Q: A phenylalanine juts from a helix of the target, a bacterial DUF5659 domain-containing protein. How does the nanobody meet it?

The target sequence: MENGDVGGKDIYRTKDLSEAAALTAKGAKLLRLEQEQNFYWFVFADKNSCEHSSNAYWAGELQVDAKEYATSIKTLKDRLFARR

The starting nanobody: QVQLQESGGGLVQAGGSLRLSCAASGRTSSIKSVGWFRQAPGKEREFVAAISWSGDSTKYVDSVKGRFTISRDNSKNTVYLEMNSLKPEDTAVYYCGADLFFDEAIDVEQFYDYWGQGTQVTVSS

Modelled complex:
Amino acid sequence: MENGDVGGKDIYRTKDLSEAAALTAKGAKLLRLEQEQNFYWFVFADKNSCEHSSNAYWAGELQVDAKEYATSIKTLKDRLFARR
Amino acid sequence: QVQLQESGGGLVQAGGSLRLSCAASGRTSSIKSVGWFRQAPGKEREFVAAISWSGDSTKYVDSVKGRFTISRDNSKNTVYLEMNSLKPEDTAVYYCGADLFFDEAIDVEQFYDYWGQGTQVTVSS
Repeated sequence: MENGDVGGKDIYRTKDLSEAAALTAKGAKLLRLEQEQNFYWFVFADKNSCEHSSNAYWAGELQVDAKEYATSIKTLKDRLFARR
Repeated sequence: QVQLQESGGGLVQAGGSLRLSCAASGRTSSIKSVGWFRQAPGKEREFVAAISWSGDSTKYVDSVKGRFTISRDNSKNTVYLEMNSLKPEDTAVYYCGADLFFDEAIDVEQFYDYWGQGTQVTVSS
């Protein structure tokens, strides 16, 4: 398996709403929600970019616009509500 | 701004009953619904029951229907989970969560913004 050959499957997923909202506020593209029994995965495009932002988020170093973040939280909850 | 505290857990024999309480404090006017979830060792958190703050919407996981009843006391900002006919499979830490967005019983943990610290329920056979 070639180290750079990821085939077009280039996704990052998380179940943490706050992380997903931070990624969304940084401009990550949400591709879909994947249902599990009691939660959904938020599935984003561009794994490398999302991993970079996620690492910064969990380290307490990610900078986002406060209004964008608040809007992202609300938008993601609306998406979850619509799919349930 | 919203604090939740569970109480009422303990050790009980199979077939017994317990009543859990979820007492809300702080800015309780922001609460739209409350849900109970449980987590057994080595397992993911599982939905148990939820109630809208209005009381018009309730939901239960199938395994507890007919045995558990969720209710709300408007005067005390408290949600109760009455658990009857308890089985060893009900053994878990029980958590209550508060949702600030939707006045509807919701079985998806990601809707809940505030959580209590949990109360242990142990059902011996």

A: That residue is the target's F81, and the binder's F102, E104 and F111 gather against it. They belong to CDR3, the loop that supplies most of the interface and also reaches the target's N38, F39 and Y40. Numbering runs sequentially along each chain, with no antibody scheme. All structures here are computed, and each gain, loss or tie in binding is a calculation rather than a measurement.

Q: What does E104M/D107E/D113V do to the binder's CDR3?

A: It is predicted to weaken binding, and the variant cannot be placed reliably on the target. In the starting design, E104 and D113 form salt bridges with the target's R84 and K77, while D107 only grazes its N38. Removing both bridging charges is a plausible cause, but the edits cannot be separated here.

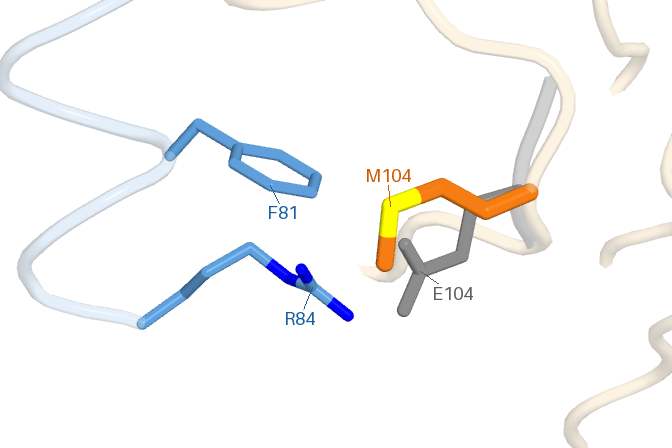
E104M near the target's F81 and R84, overlaid on the earlier pose, with the old side chain gray, the new one orange and target residues blue. In every panel, a dashed line is a polar contact in that particular model; the description keeps to bonds found in a majority of the models.

Q: And Q110E, further along that loop?

A: The modelled interaction gets weaker, with no dependable pose. The binder's Q110 hydrogen-bonds to the backbone of the target's K15 and Y40 and lies against F39 and Y40. Glutamate has nearly the same shape, but it is charged and lacks the amide's hydrogen-bond donor, which may be what this spot needs.

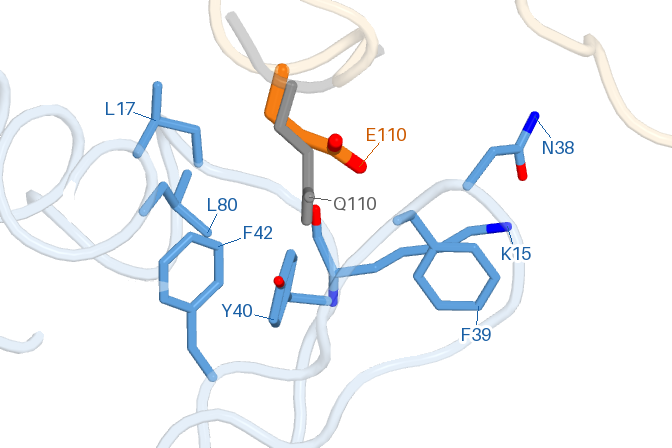
Q110E among the target's K15, F39 and Y40.

Q: What about Q110W?

A: This too is predicted to weaken binding, and its placement is uncertain. Tryptophan could in principle pack with the target's F39 and Y40, but its bulky ring probably cannot reproduce glutamine's bonds to the backbone.

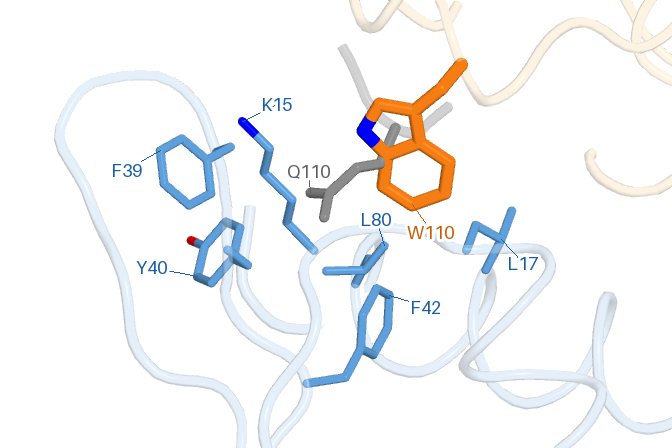
Q110W with the target's K15, F39, Y40 and F42.

Q: How does the neighbouring edit E109L fare?

A: It is predicted to strengthen binding and becomes the running best. The binder keeps its backbone-to-backbone hydrogen bond from position 109 to the target's N38, while the side chain's packing shifts from F39 to N38. The binder's D107 also gains a backbone hydrogen bond to N38. An uncharged side chain may settle more easily against this target loop.

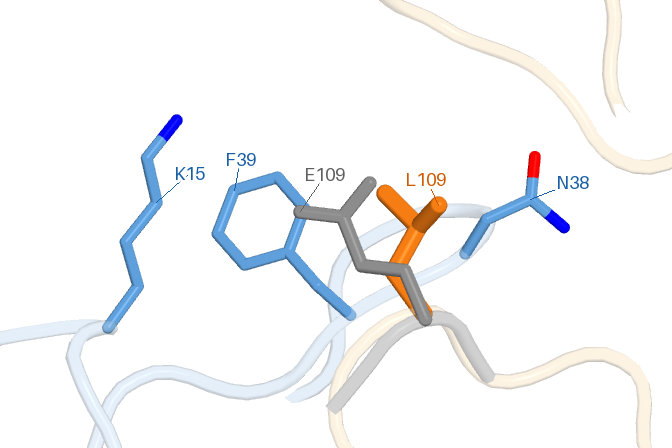
E109L beside the target's N38 and F39.

Q: With E109L carried forward, what comes of A105E?

A: The modelled interaction gets weaker. Neither alanine nor glutamate at this CDR3 position makes a lasting contact with the target, so the contacts leave the result unexplained.

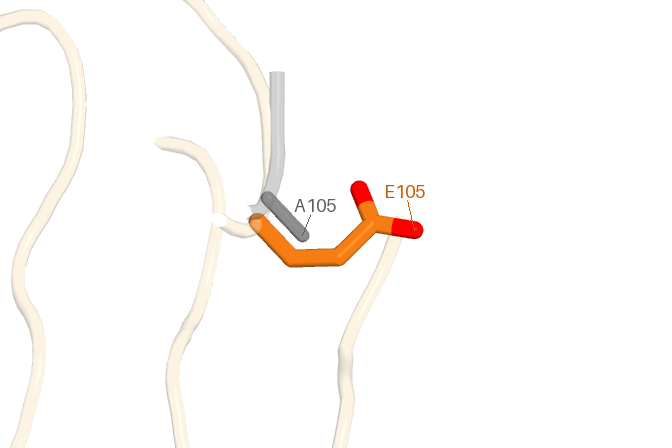
A105E, with no target residue near enough to be drawn.

Q: What about K59V, in the binder's CDR2?

A: Weaker binding is predicted. K59 is near the target's like-charged R84 in the starting design, but it has no stable contact in the running best, and neither does valine. Elsewhere, the binder's I106 gains packing on the target's F81, while its F47, D107 and L109 each lose a contact with N38. The cost seems indirect, perhaps from a shift in how the binder sits.

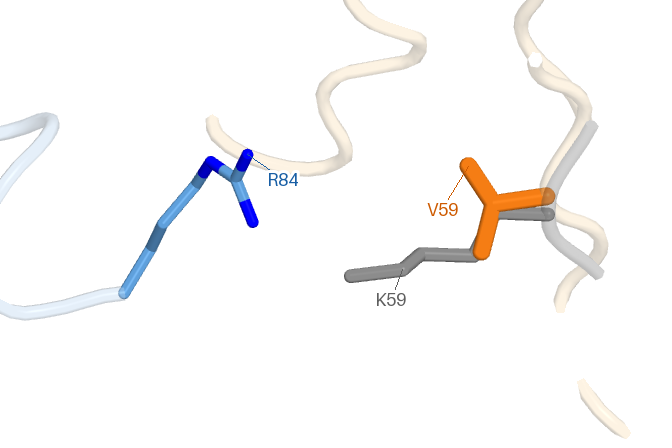
K59V and the target's R84.

Q: Back in CDR3, what does D113G do?

A: It is predicted to weaken binding sharply, leaving no trustworthy pose. Glycine removes the carboxylate that pairs with the target's K77, suggesting that this salt bridge helps anchor the loop.

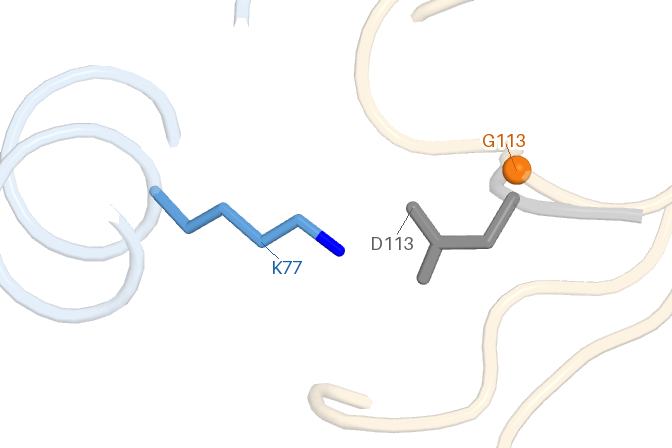
D113G near the target's K77, overlaid on the earlier pose.

Q: And Q110D?

A: The modelled interaction gets much weaker, and the binder's position is again in doubt. Aspartate is shorter than glutamine, charged and unable to donate a hydrogen bond to the target's backbone at K15 or Y40. Taken with glutamate and tryptophan, it suggests that both the reach and the amide of glutamine matter.

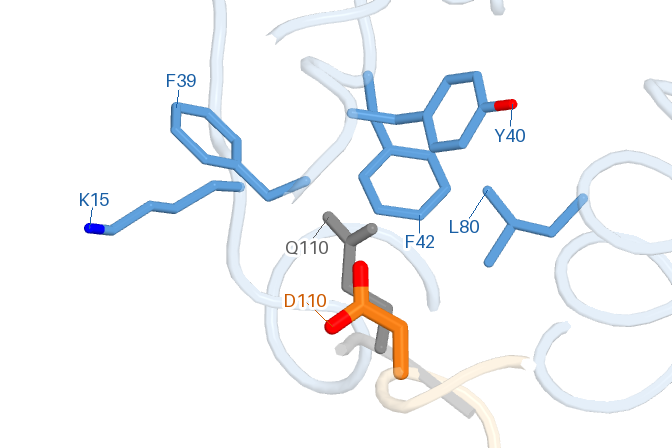
Q110D with the target's K15, F39 and Y40.

Q: What happens with V108S, in the middle of CDR3?

A: A large weakening is predicted, with no convincing arrangement of the complex. The binder's V108 rests on the ring of the target's Y40. Serine is smaller and polar, so it probably fails to cover that aromatic surface.

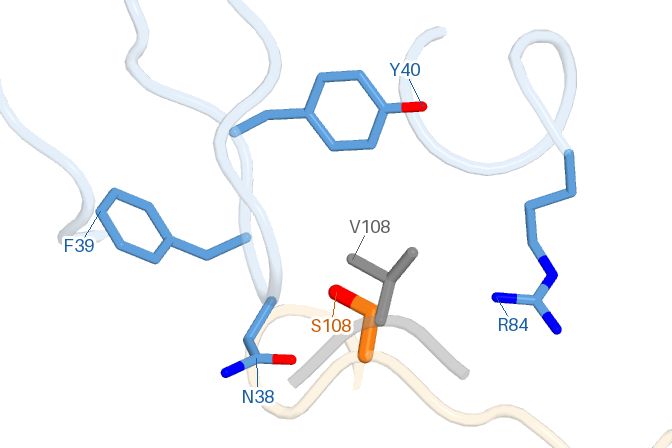
V108S near the target's Y40 and R84.

Q: How about F111L, in the same loop?

A: The modelled interaction gets much stronger, and this variant becomes the running best. Phenylalanine packs on the target's L80 and F81, and leucine keeps both while adding K77. The binder's I106 now meets the target's F81, and its V108 reaches R84. The smaller, more flexible side chain may let the whole loop lie closer to the helix.

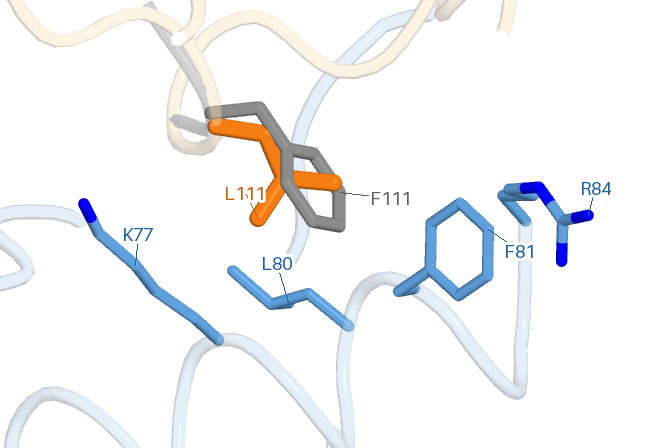
F111L against the target's K77, L80 and F81.

Q: On top of E109L/F111L, what does D107F do?

A: It is predicted to weaken binding. Position 107 trades its backbone hydrogen bond to the target's N38 for packing on that residue. The binder's framework residues R45 and F47 gain a backbone hydrogen bond and packing with N38, respectively, but its V108 loses the target's R84. The large ring may displace the loop enough to outweigh those gains.

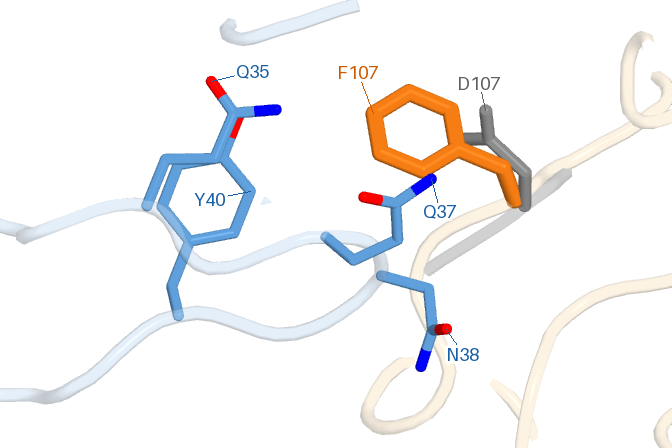
D107F near the target's Q37, N38 and Y40.

Q: What about F101Q/I106M/L109Q, all in CDR3?

A: Predicted binding is essentially unchanged, so the running best stays. The binder's Q101 hydrogen-bonds to the target's K77 where phenylalanine packed, and M106 covers the target's F81 as isoleucine did. Q109 keeps the backbone bond to the target's N38 and the packing on F39. It stops packing on N38, while the binder's F47 starts to. These positions may be tolerant, or gains and losses may cancel.

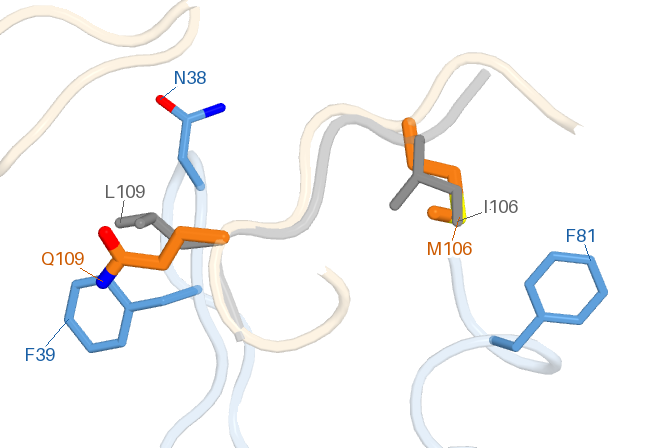
L109Q and I106M with the target's N38, F39 and F81.

Q: And F101W/F102A/L111I?

A: Together they are predicted to weaken binding. The binder's W101 keeps the target's K77, adds packing on K74 and hydrogen-bonds to D78. However, A102 loses K77 and retains only F81, while I111 loses both and retains only L80. The binder's V108 also slips off the target's R84. Thinner coverage of the helix could explain the result, though no single edit can be blamed.

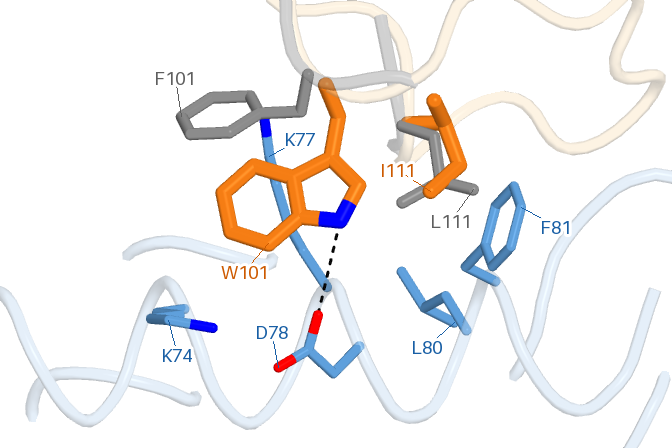
F101W and L111I along the target's K74, K77, D78, L80 and F81.

Q: What does D107Q do?

A: The modelled interaction holds about level, and the edit is not kept. The backbone hydrogen bond to the target's N38 survives, which suggests that the binder does not need a negative charge here.

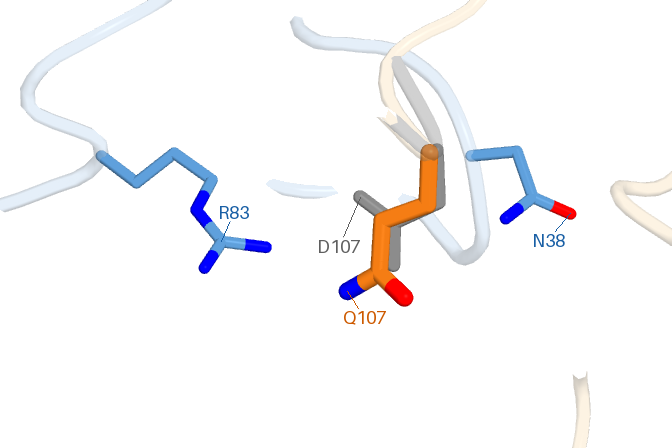
D107Q with the target's N38 and R83.

Q: What comes of A105G/D107A/V108I?

A: This set is predicted to strengthen binding and is carried forward as the running best. The binder's I108 keeps the target's Y40 and R84 and also reaches L80. A107 preserves the backbone hydrogen bond to the target's N38, G105 has no persistent contact, and the binder's E104 adds packing on R84. A fuller hydrophobic fit at 108 would agree with the serine result, but the credit belongs to the set.

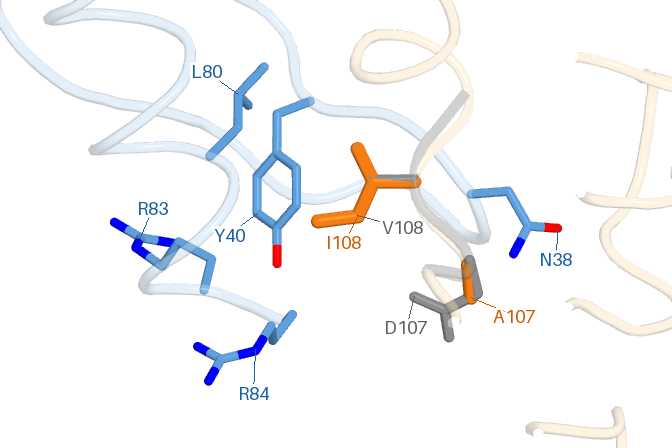
V108I and D107A with the target's N38, Y40, L80 and R84.

Q: What about D113V by itself on that design?

A: The modelled interaction gets far weaker. Valine only brushes the target's K77, where aspartate formed a salt bridge, and the binder's F101 loses packing on the target's K74. Glycine and valine differ greatly in shape, so their shared lack of charge is the likely cause.

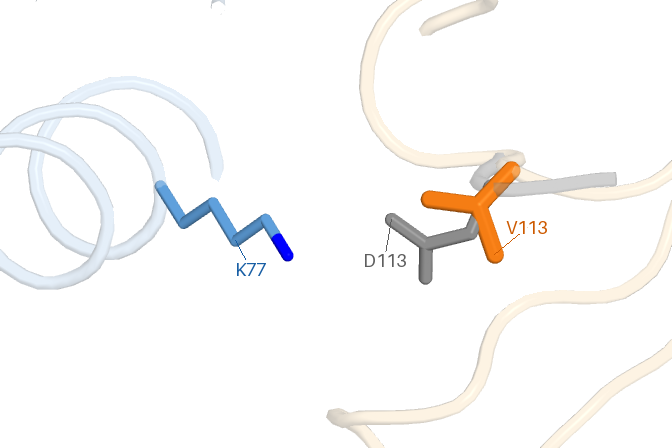
D113V beside the target's K77.

Q: And L109I?

A: Predicted binding stays much the same, and leucine is retained. Isoleucine keeps the backbone-to-backbone bond with the target's N38 and packs on F39 instead of N38. The exact shape of this side chain appears to matter little.

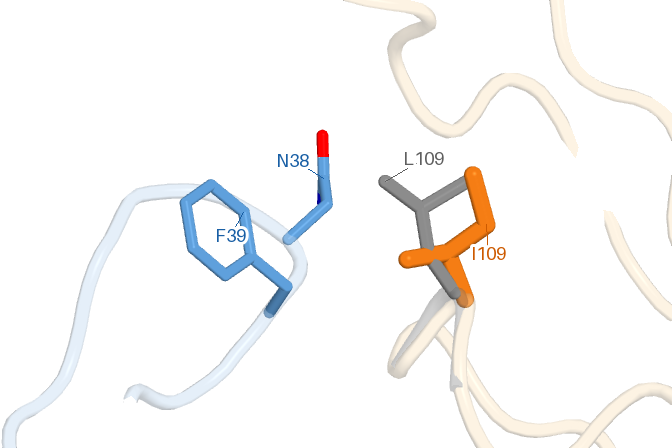
L109I with the target's N38 and F39.

Q: Which design is best overall?

A: The one carrying A105G/D107A/V108I/E109L/F111L. It is predicted to bind far more strongly than the start, and its modelled interface is a confident one.

Its sequence: QVQLQESGGGLVQAGGSLRLSCAASGRTSSIKSVGWFRQAPGKEREFVAAISWSGDSTKYVDSVKGRFTISRDNSKNTVYLEMNSLKPEDTAVYYCGADLFFDEGIAILQLYDYWGQGTQVTVSS

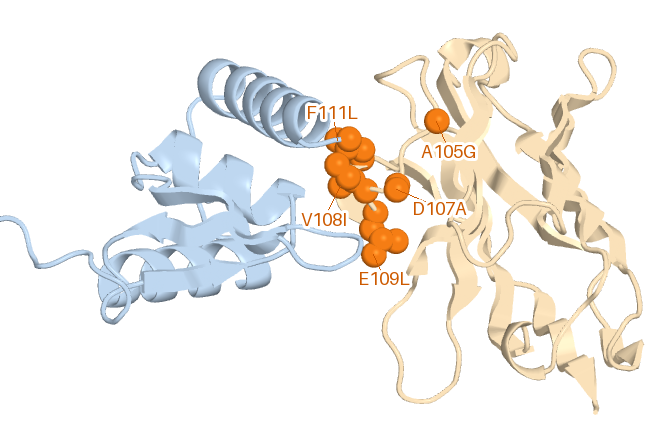
The whole final complex, with the target pale blue, the binder pale orange and the side chains that differ from the start as orange spheres.

Q: What does this target want from a binder?

A: The predictions favor a hydrophobic core held by precise polar contacts. In the binder, leucine at 111 fits against the target's K77, L80 and F81, and a branched hydrophobic residue at 108 covers its Y40, with isoleucine also reaching L80. The binder's F101, F102 and I106 extend the packing along the helix.

For polar anchors, they favor the binder's glutamine at 110, bonded to the target's backbone at K15 and Y40, and its aspartate at 113, paired with K77. The binder's E44 and E104 also form salt bridges with the target's K15 and R84, though neither is tested alone. Positions 107 and 109 hold the target's N38 through backbone bonds and allow more choice: aspartate, glutamine or alanine at 107, and leucine or isoleucine at 109.

The predictions argue against replacing Q110, removing the charge at 113, putting a small polar residue at 108, or placing phenylalanine at 107 or 111. They also disfavor A105E and K59V, so even binder positions without a steady target contact need care.